Editing a minibinder against a PRC-barrel protein

A methionine lends its flexible, nonpolar side chain to the binding site of this target, a PRC-barrel domain-containing protein from Methanosarcinales.

Target sequence: MAKVFAKNLSNKQVMATDGTELGVLNNIVMDGKTGELEDLIVKPDIGLDTSKYQKDGQYIIVPFESVSAIKDYIVVDKTMAKGLPFDRD

Starting minibinder, 86 residues: SEDEEEEGDEDVEFEVKSVELGEDYILVRLRGPAAGARVMIRRVERNLRRVARRLGYRATIDVFIEELGEEAEIEIKASLEPRRSQ

Predicted starting complex, target first:
């Protein structure tokens, strides 16, 4: 029985609070121990300067804590979204 | 039969199979030990409700669980409804 409903994932646009378009949501990471939503995995727009973001291959990693709204698109706080780990590694 | 919080909540870990963000829902699928399913469901539900509240939504949680031997597959759907007109 083929059911396409579950695989029609939302391709929500992700934007910063200042209107900067980051890209399209690809996935959301959850911690398997705590059940916390940790990260958005975003496919960056071609024109986005990704040098200030954490990256995983061709995706940028945006902390879920930076999310301030999820309406027609996901809005993230620009400062929190850009934070490379300052003191970890 | 007292406090289920005594079950060592921090010992429970599930493999996260997927997290989907729909138009007005979040759908989580997990797989792990059946013995820890109730604890994990509680953790995920609490987190989803907390996220929903922070963002101005009320979450209605639906849970489906299927046990496969000593493992369980869990699906948790948080339907998001605005708490105030926007």
């Amino acid at each position: 029985m083929a059911k396409v409903f579950a695989k029609n994932l939302s391709n929500k646009q992700v934007m910063a609070t200042d209107g900067t378009e980051l890209g399209v949501l690809n996935n959301i990471v959850m911690d398997g121990k705590t059940g916390e939503l940790e990260d958005l995995i975003v496919k960056p727009d071609i024109g986005l300067d990704t040098s200030k973001y954490q990256k995983d291959g061709q995706y940028i990693i945006v902390p879920f804590e930076s999310v301030s709204a999820i309406k027609d698109y996901i809005v993230v706080d620009k400062t929190m979204a850009k934070g490379l780990p300052f003191d970890r590694d | 039969s007292e406090d289920e919080e005594e079950e060592g909540d921090e010992d429970v870990e599930f493999e996260v199979k997927s997290v989907e963000l729909g138009e007005d829902y979040i759908l989580v699928r997990l797989r792990g030990p059946a013995a820890g399913a109730r604890v994990m469901i509680r953790r995920v539900e609490r987190n989803l409700r907390r996220v929903a509240r922070r963002l101005g939504y009320r979450a209605t949680i639906d849970v489906f669980i299927e046990e496969l031997g000593e493992e369980a597959e869990i699906e948790i759907k948080a339907s998001l409804e605005p708490r105030r007109s926007q």

At the start, that residue, target Met30, meets binder Val16, Val28 and Val44. The binder's first strand and first helix supply most of the interface. All structures and outcomes here are computed rather than measured, and real binding may differ. Each mutant is compared with the reference, the best design so far, and its edits are dropped unless it takes that place. Edited residues are always the binder's.

1. Q: What follows from Phe14 to Trp and Glu20 to Gln, both in the first strand? A: Predicted affinity is essentially unchanged. Trp14 keeps the backbone hydrogen bond to target Gly32, which needs no particular side chain. Glu20 rests against target Leu9, whereas Gln20 only grazes Ala6 and Ser10.

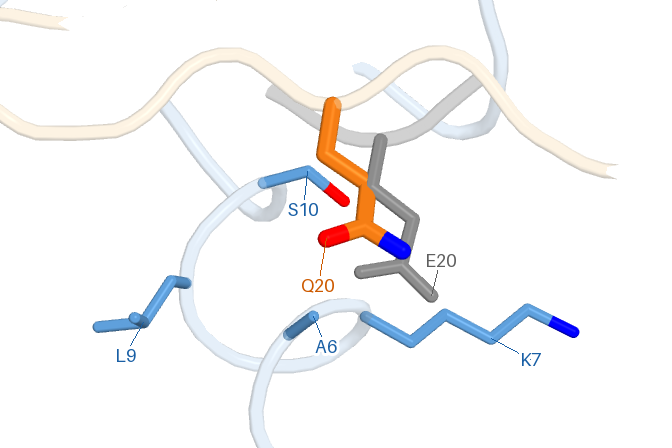
Glu20 to Gln near target Ala6, Lys7, Leu9 and Ser10, with the old side chain gray, the new one orange and target residues blue. These views use one predicted model apiece and draw its polar contacts as dashes; the text counts only contacts that most of the models share.

2. Q: How do Arg54 to Pro and Leu55 to Phe fare in the first helix? A: The calculation strongly disfavors them. Arg54 hydrogen-bonds to the backbone of target Val67, and Leu55 sits against Val67, Ser68 and Ile70, but the mutant cannot be placed reliably. Proline cannot donate that bond and may distort the helix, though the bulkier Phe55 could also contribute.

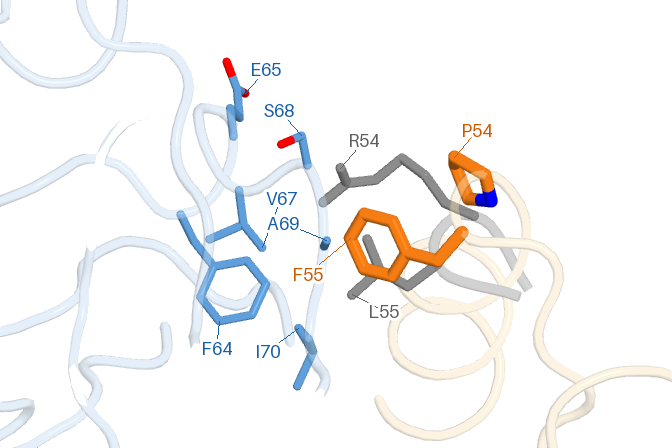
Arg54 to Pro and Leu55 to Phe beside target Phe64, Val67, Ser68 and Ile70.

3. Q: What about Val16 to Met in the first strand, with Tyr57 to Trp in the third? A: Predicted affinity decreases. Met16 keeps target Met30 and adds Gly32, while Trp57 stays against Ile70. Binder Val19 and Asn47 gain hydrogen bonds to the backbone of target Lys7 and Gly35, respectively, so the contacts do not explain the decline.

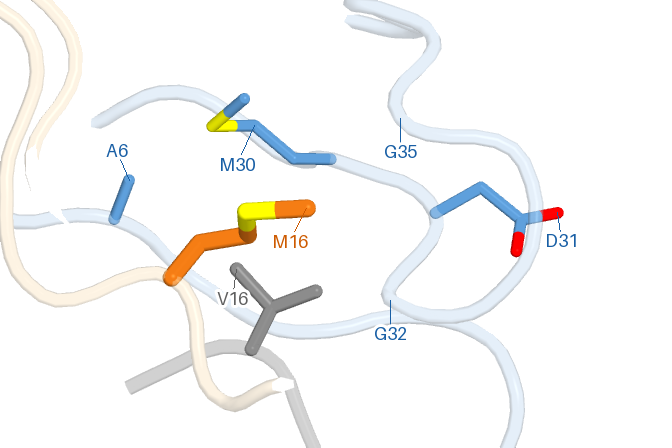
Val16 to Met near target Ala6, Met30 and Gly32.

4. Q: What do the loop edits Glu13 to Met and Glu23 to Arg do? A: The mutant is about level by the score. Position 13 stays against target Lys33. Arg23 trades a glancing contact with target Lys12 for a salt bridge to Asp72, while binder Leu21 loses its contact with Lys12. The gain and loss may cancel.

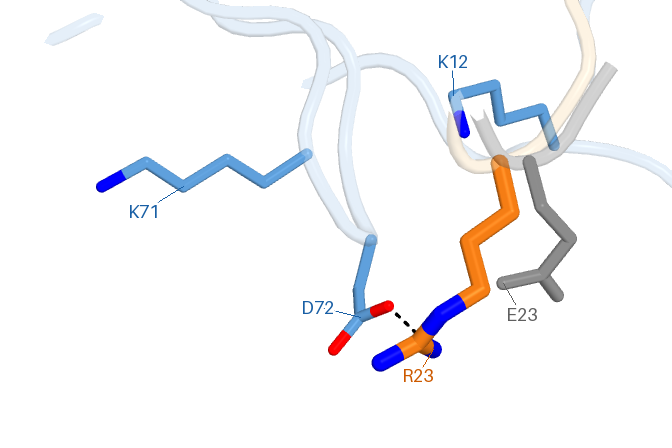
Glu23 to Arg with target Lys12, Lys71 and Asp72.

5. Q: What comes of Val16 to Pro in the first strand and Leu48 to Gln in the first helix? A: Predicted affinity increases, and this mutant becomes the reference. Pro16 keeps target Met30 and adds Val4 and Gly32, while Gln48 gives up a faint contact with Leu37. Binder Lys17 now pairs its backbone with target Lys7, and binder Ser18 meets Lys7 and Leu9. In exchange, binder Leu21 leaves target Lys12 and Ile74, and binder Val44 leaves Met30. Proline's rigid ring may shape the strand for pairing, although neither edit is tested alone.

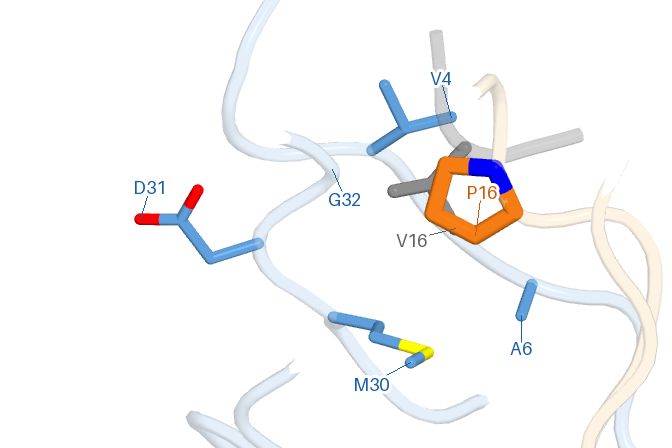
Val16 to Pro among target Val4, Ala6, Met30 and Gly32.

6. Q: How does this reference respond to Glu13 to Arg in the loop and Leu21 to Asn in the first strand? A: Predicted affinity decreases sharply. In the reference, Glu13 touches target Met1 and Lys33, while Leu21 contacts Ile28 and Phe64 and hydrogen-bonds through its backbone to Ser10. The mutant's placement is uncertain, but a polar amide probably suits those nonpolar neighbors poorly.

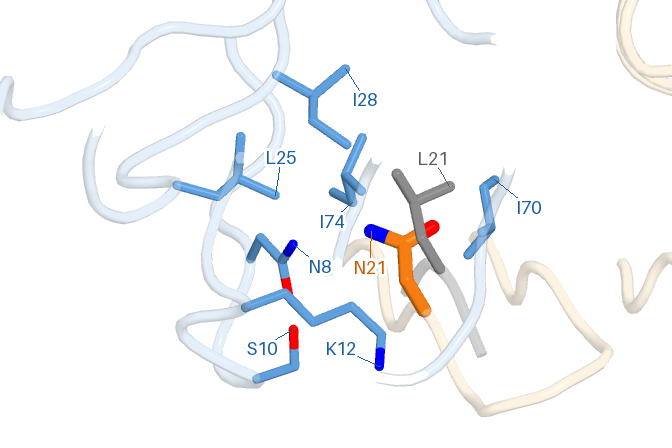
Leu21 to Asn near target Ser10, Ile28, Ile70 and Ile74.

7. Q: And Glu13 to Tyr, paired with Arg50 to Asn in the first helix? A: This mutant is far inferior by the score. It replaces the acid beside target Met1 and Lys33 and an arginine that brushes Glu36, and no dependable binding arrangement emerges. Losing complementary charges may matter, although Glu13 is replaced without evident cost in mutant 4.

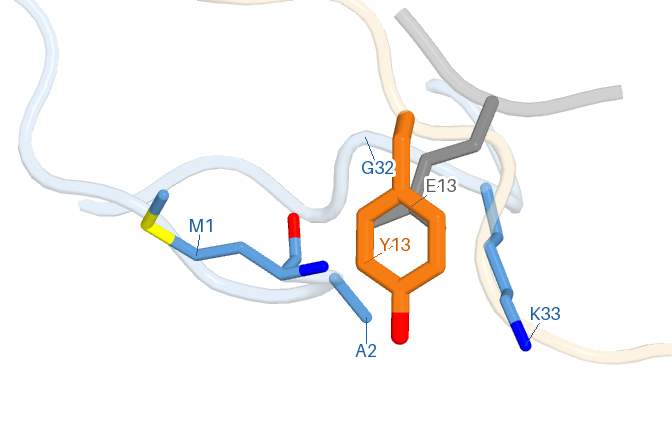
Glu13 to Tyr, overlaid on the reference pose, near target Met1 and Lys33.

8. Q: What happens with Val12 to Lys in the loop and Leu21 to Ala? A: The pair is strongly disfavored by the calculation. Val12 skims target Gly32 and Lys33, and Lys12 only Gly32. Ala21 loses target Ile28 and Phe64, merely grazing Asn8, Ser10, Lys12 and Ile74. Binder Val44 regains target Met30, but binder Val19 loses its backbone bond to Leu9. Alanine may be too short to anchor this end of the strand.

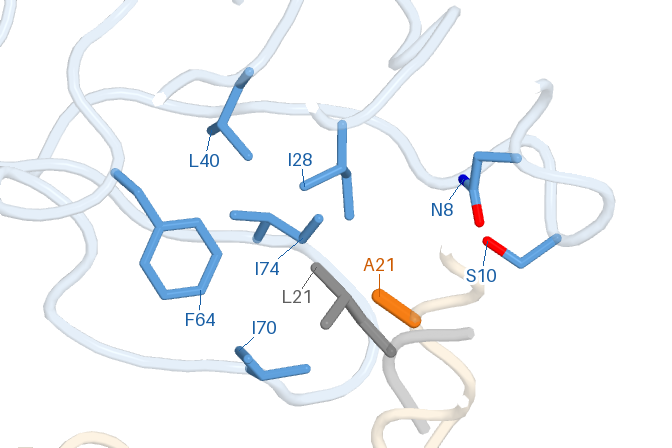
Leu21 to Ala with target Ser10, Ile28, Phe64 and Ile74.

9. Q: What is the effect of Arg50 to Glu and Arg54 to Leu, a helical turn apart? A: Predicted affinity decreases. Arg50 lightly touches target Glu36, and Arg54 hydrogen-bonds to the backbone of Phe64, Glu65 and Val67. Neither replacement holds a lasting contact, and binder Asn47 loses its bond to target Leu37. Leucine's side chain cannot donate hydrogen bonds, and Glu50 may be repelled by Glu36.

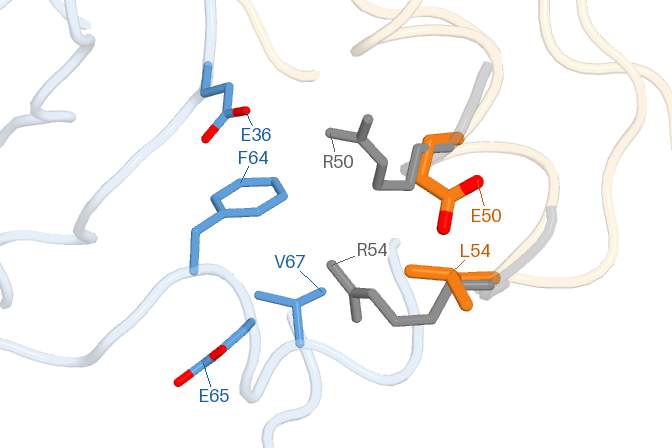
Arg50 to Glu and Arg54 to Leu beside target Glu36, Phe64, Glu65 and Val67.

10. Q: How does Glu13 to Lys fare with Ile26 to Val in the second strand? A: By the score, it is far inferior. The reference has Glu13 against target Met1 and Lys33, and Ile26 just reaching Leu37; the mutant's position is unresolved. Repulsion from Lys33 is plausible, as is looser packing around the smaller valine.

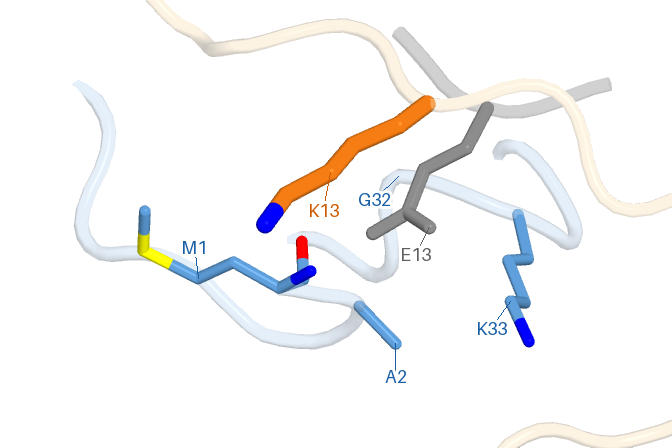
Glu13 to Lys, overlaid on the reference pose, near target Met1, Gly32 and Lys33.

11. Q: What about the helix edits Arg50 to His and Leu55 to Ile? A: Predicted affinity decreases greatly. Arg50 has only a marginal contact with target Glu36, whereas Leu55 lies against Val67, Ser68 and Ile70. The new contacts cannot be trusted. Isoleucine branches closer to the backbone and may fit less well, but His50 could share the blame.

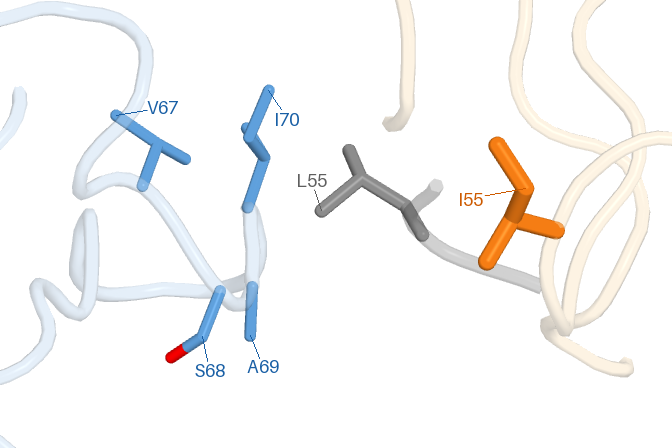
Leu55 to Ile, overlaid on the reference pose, by target Val67, Ser68 and Ile70.

12. Q: Where do Leu30 to Ser in the second strand and Arg54 to Ile lead? A: The calculation heavily disfavors them. Binder Leu30 contacts target Met30, and Arg54 bonds to the target backbone around Glu65. The mutant has no reliable placement, perhaps because it removes both a nonpolar partner for methionine and a hydrogen-bond donor.

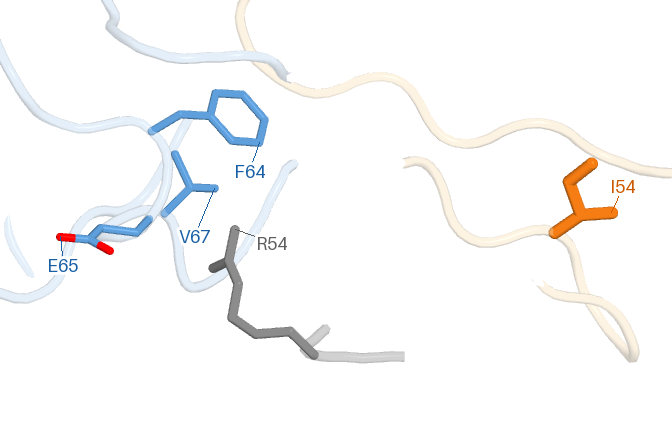
Arg54 to Ile, overlaid on the reference pose, by target Phe64, Glu65 and Val67.

13. Q: What results from Glu20 to Leu in the strand and Leu55 to Glu in the helix? A: There is a large decrease in predicted affinity. The old residues meet target Leu9 and the Val67, Ser68 and Ile70 patch, respectively, and the new arrangement is uncertain. Putting a charge against that largely nonpolar patch is a likely cost.

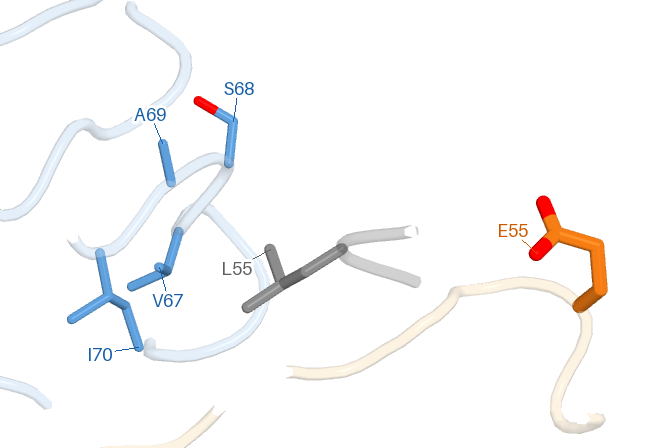
Leu55 to Glu, overlaid on the reference pose, near target Val67, Ala69 and Ile70.

14. Q: How do Glu13 to Phe and, in the first strand, Val19 to Met compare with the reference? A: They are inferior by the score. Phe13 keeps target Lys33 and exchanges Met1 for Ala2 and Gly32. Met19 retains the backbone bonds to target Lys7 and Leu9 and contact with Ile28 and Leu37, adding Met30. However, binder Leu21 loses target Phe64, suggesting that the longer side chain may shift the strand.

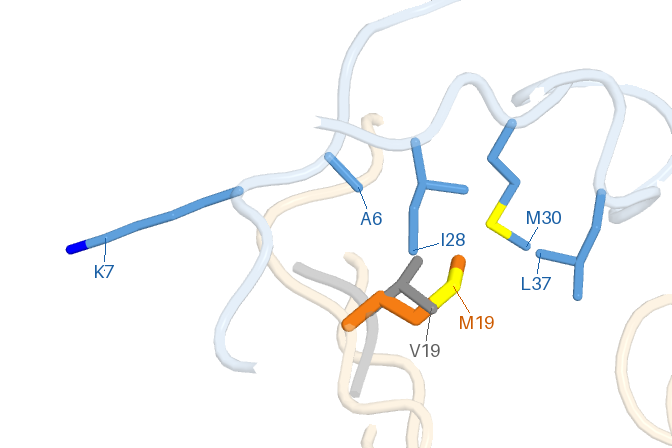
Val19 to Met among target Lys7, Ile28, Met30 and Leu37.

15. Q: What do Pro16 to Arg and Leu21 to Ile do in the first strand? A: Predicted affinity decreases steeply. Arg16 keeps target Met30 but trades Val4 and Gly32 for hydrogen bonds to Asn27 and the Ile28 backbone. Ile21 adds target Lys12, Ile70 and Ile74 but loses the bond to Ser10. Binder Lys17 and Val19 lose their backbone bonds to target Lys7, and binder Ser18 leaves Leu9. Strand pairing seems to outweigh the added contacts.

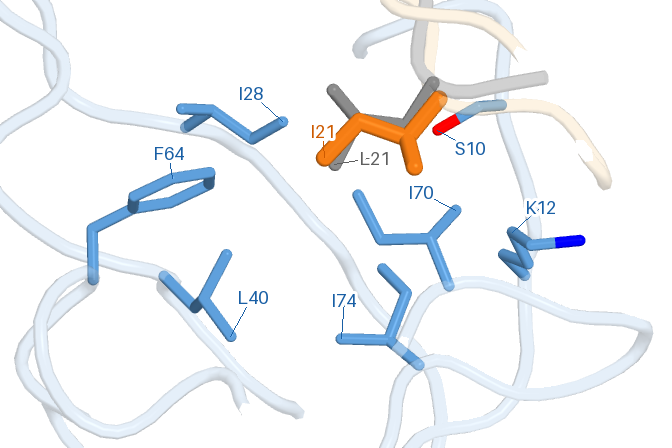
Leu21 to Ile with target Lys12, Ile28, Phe64, Ile70 and Ile74.

16. Q: And Phe14 to Gln in the strand, with Leu55 to Thr in the helix? A: The calculation strongly disfavors this mutant. Its placement is too doubtful to tell whether position 14 still bonds to target Gly32. Threonine, smaller and more polar than leucine, may cover target Val67 and Ile70 poorly, and losing the Phe14 ring could affect the binder's own fold.

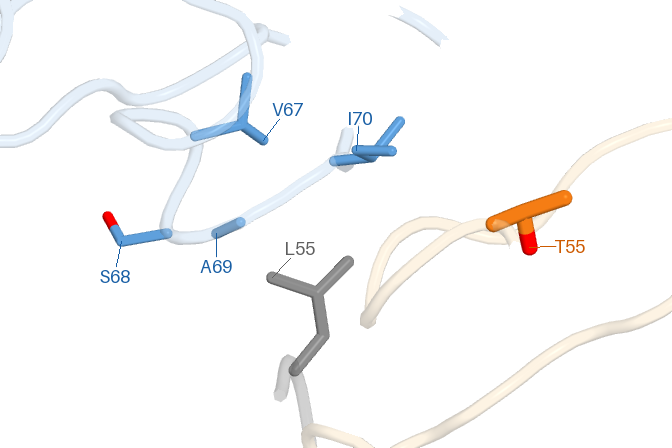
Leu55 to Thr, overlaid on the reference pose, beside target Val67, Ser68 and Ile70.

17. Q: What follows from Leu21 to Tyr and Tyr57 to Trp? A: The result is far inferior by the score. In the reference, Leu21 meets target Ile28 and Phe64, and Tyr57 hydrogen-bonds to Lys71; the mutant yields no trustworthy complex. Tyr21 may crowd its site, while Trp57 lacks tyrosine's hydroxyl.

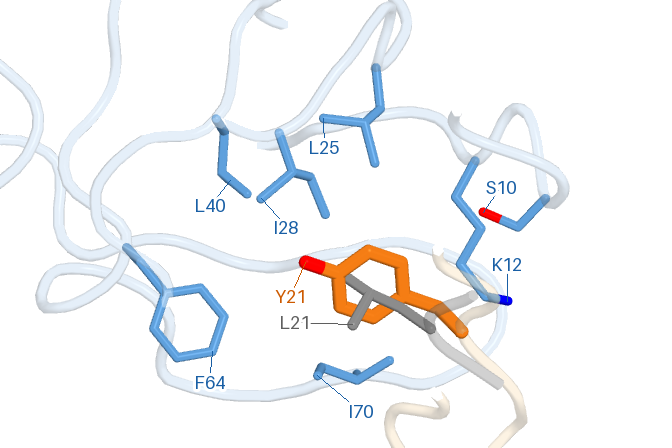
Leu21 to Tyr near target Ser10, Ile28, Phe64 and Ile70.

18. Q: What happens with Glu20 to Tyr in the first strand and Ser79 to Val in the fourth? A: The calculation favors this mutant, which becomes the reference. Tyr20 keeps target Leu9 and adds Ser10, although binder Arg54 loses its bond to Phe64. Neither Ser79 nor Val79 consistently reaches the target. The aromatic ring may cover more surface, and valine may stabilize its own strand, but the effects are not separated.

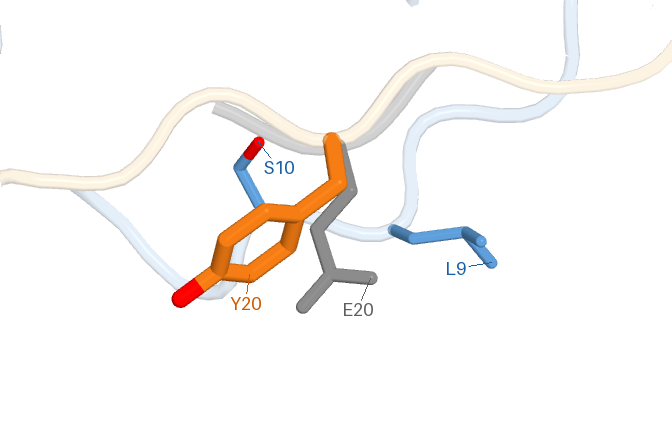
Glu20 to Tyr beside target Leu9 and Ser10.

19. Q: How do the loop edits Glu13 to Asp and Glu23 to Pro fare? A: Predicted affinity decreases. Asp13 still touches target Lys33. Glu23 lies against target Lys71, close to the like-charged Asp72, whereas Pro23 only skims Lys12, Ile70 and Lys71. Binder Val19, Leu21 and Ile26 gain contacts with target Ala6, Lys12 and Ile70, respectively, so the contacts offer no clear explanation.

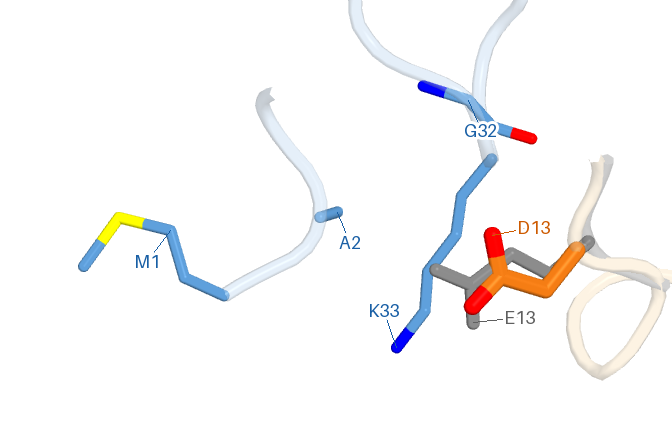
Glu13 to Asp near target Met1, Ala2, Gly32 and Lys33.

The best design overall is mutant 18, carrying Val16 to Pro, Glu20 to Tyr, Leu48 to Gln and Ser79 to Val. It is far superior to the start by the score, and its interface is predicted with confidence.

Final sequence: SEDEEEEGDEDVEFEPKSVYLGEDYILVRLRGPAAGARVMIRRVERNQRRVARRLGYRATIDVFIEELGEEAEIEIKAVLEPRRSQ

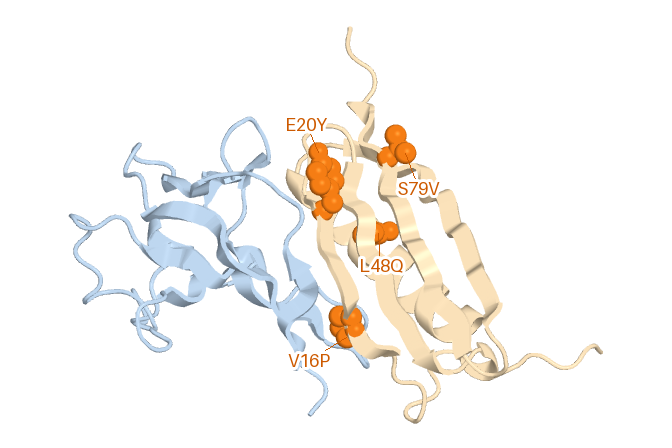
The whole final complex, with the target pale blue, the binder pale orange and side chains that differ from the start as orange spheres.

What does this target want from a binder? The predictions favor a strand whose backbone bonds to the target: binder Phe14 to Gly32, Lys17 to Lys7, Val19 to Lys7 and Leu9, and Leu21 to Ser10. Because edits come in pairs, side-chain preferences are inferences. Along this strand they point to compact proline at 16, valine at 19, tyrosine at 20 and leucine at 21, which meets target Ile28 and Phe64. Binder Val28 and Leu30 join Pro16 in giving target Met30 nonpolar company.

On the binder's helix, the predictions favor hydrogen-bond donors facing the target backbone, namely Arg43, Asn47 and Arg54, though only the last is varied. They also favor keeping Leu55 against target Val67 and Ile70. Every mutant that replaces Leu21, Arg54 or Leu55 is disfavored, even with isoleucine. The predictions likewise argue against long side chains at 16 or 19, and against extra side-chain contacts that come at the expense of backbone pairing.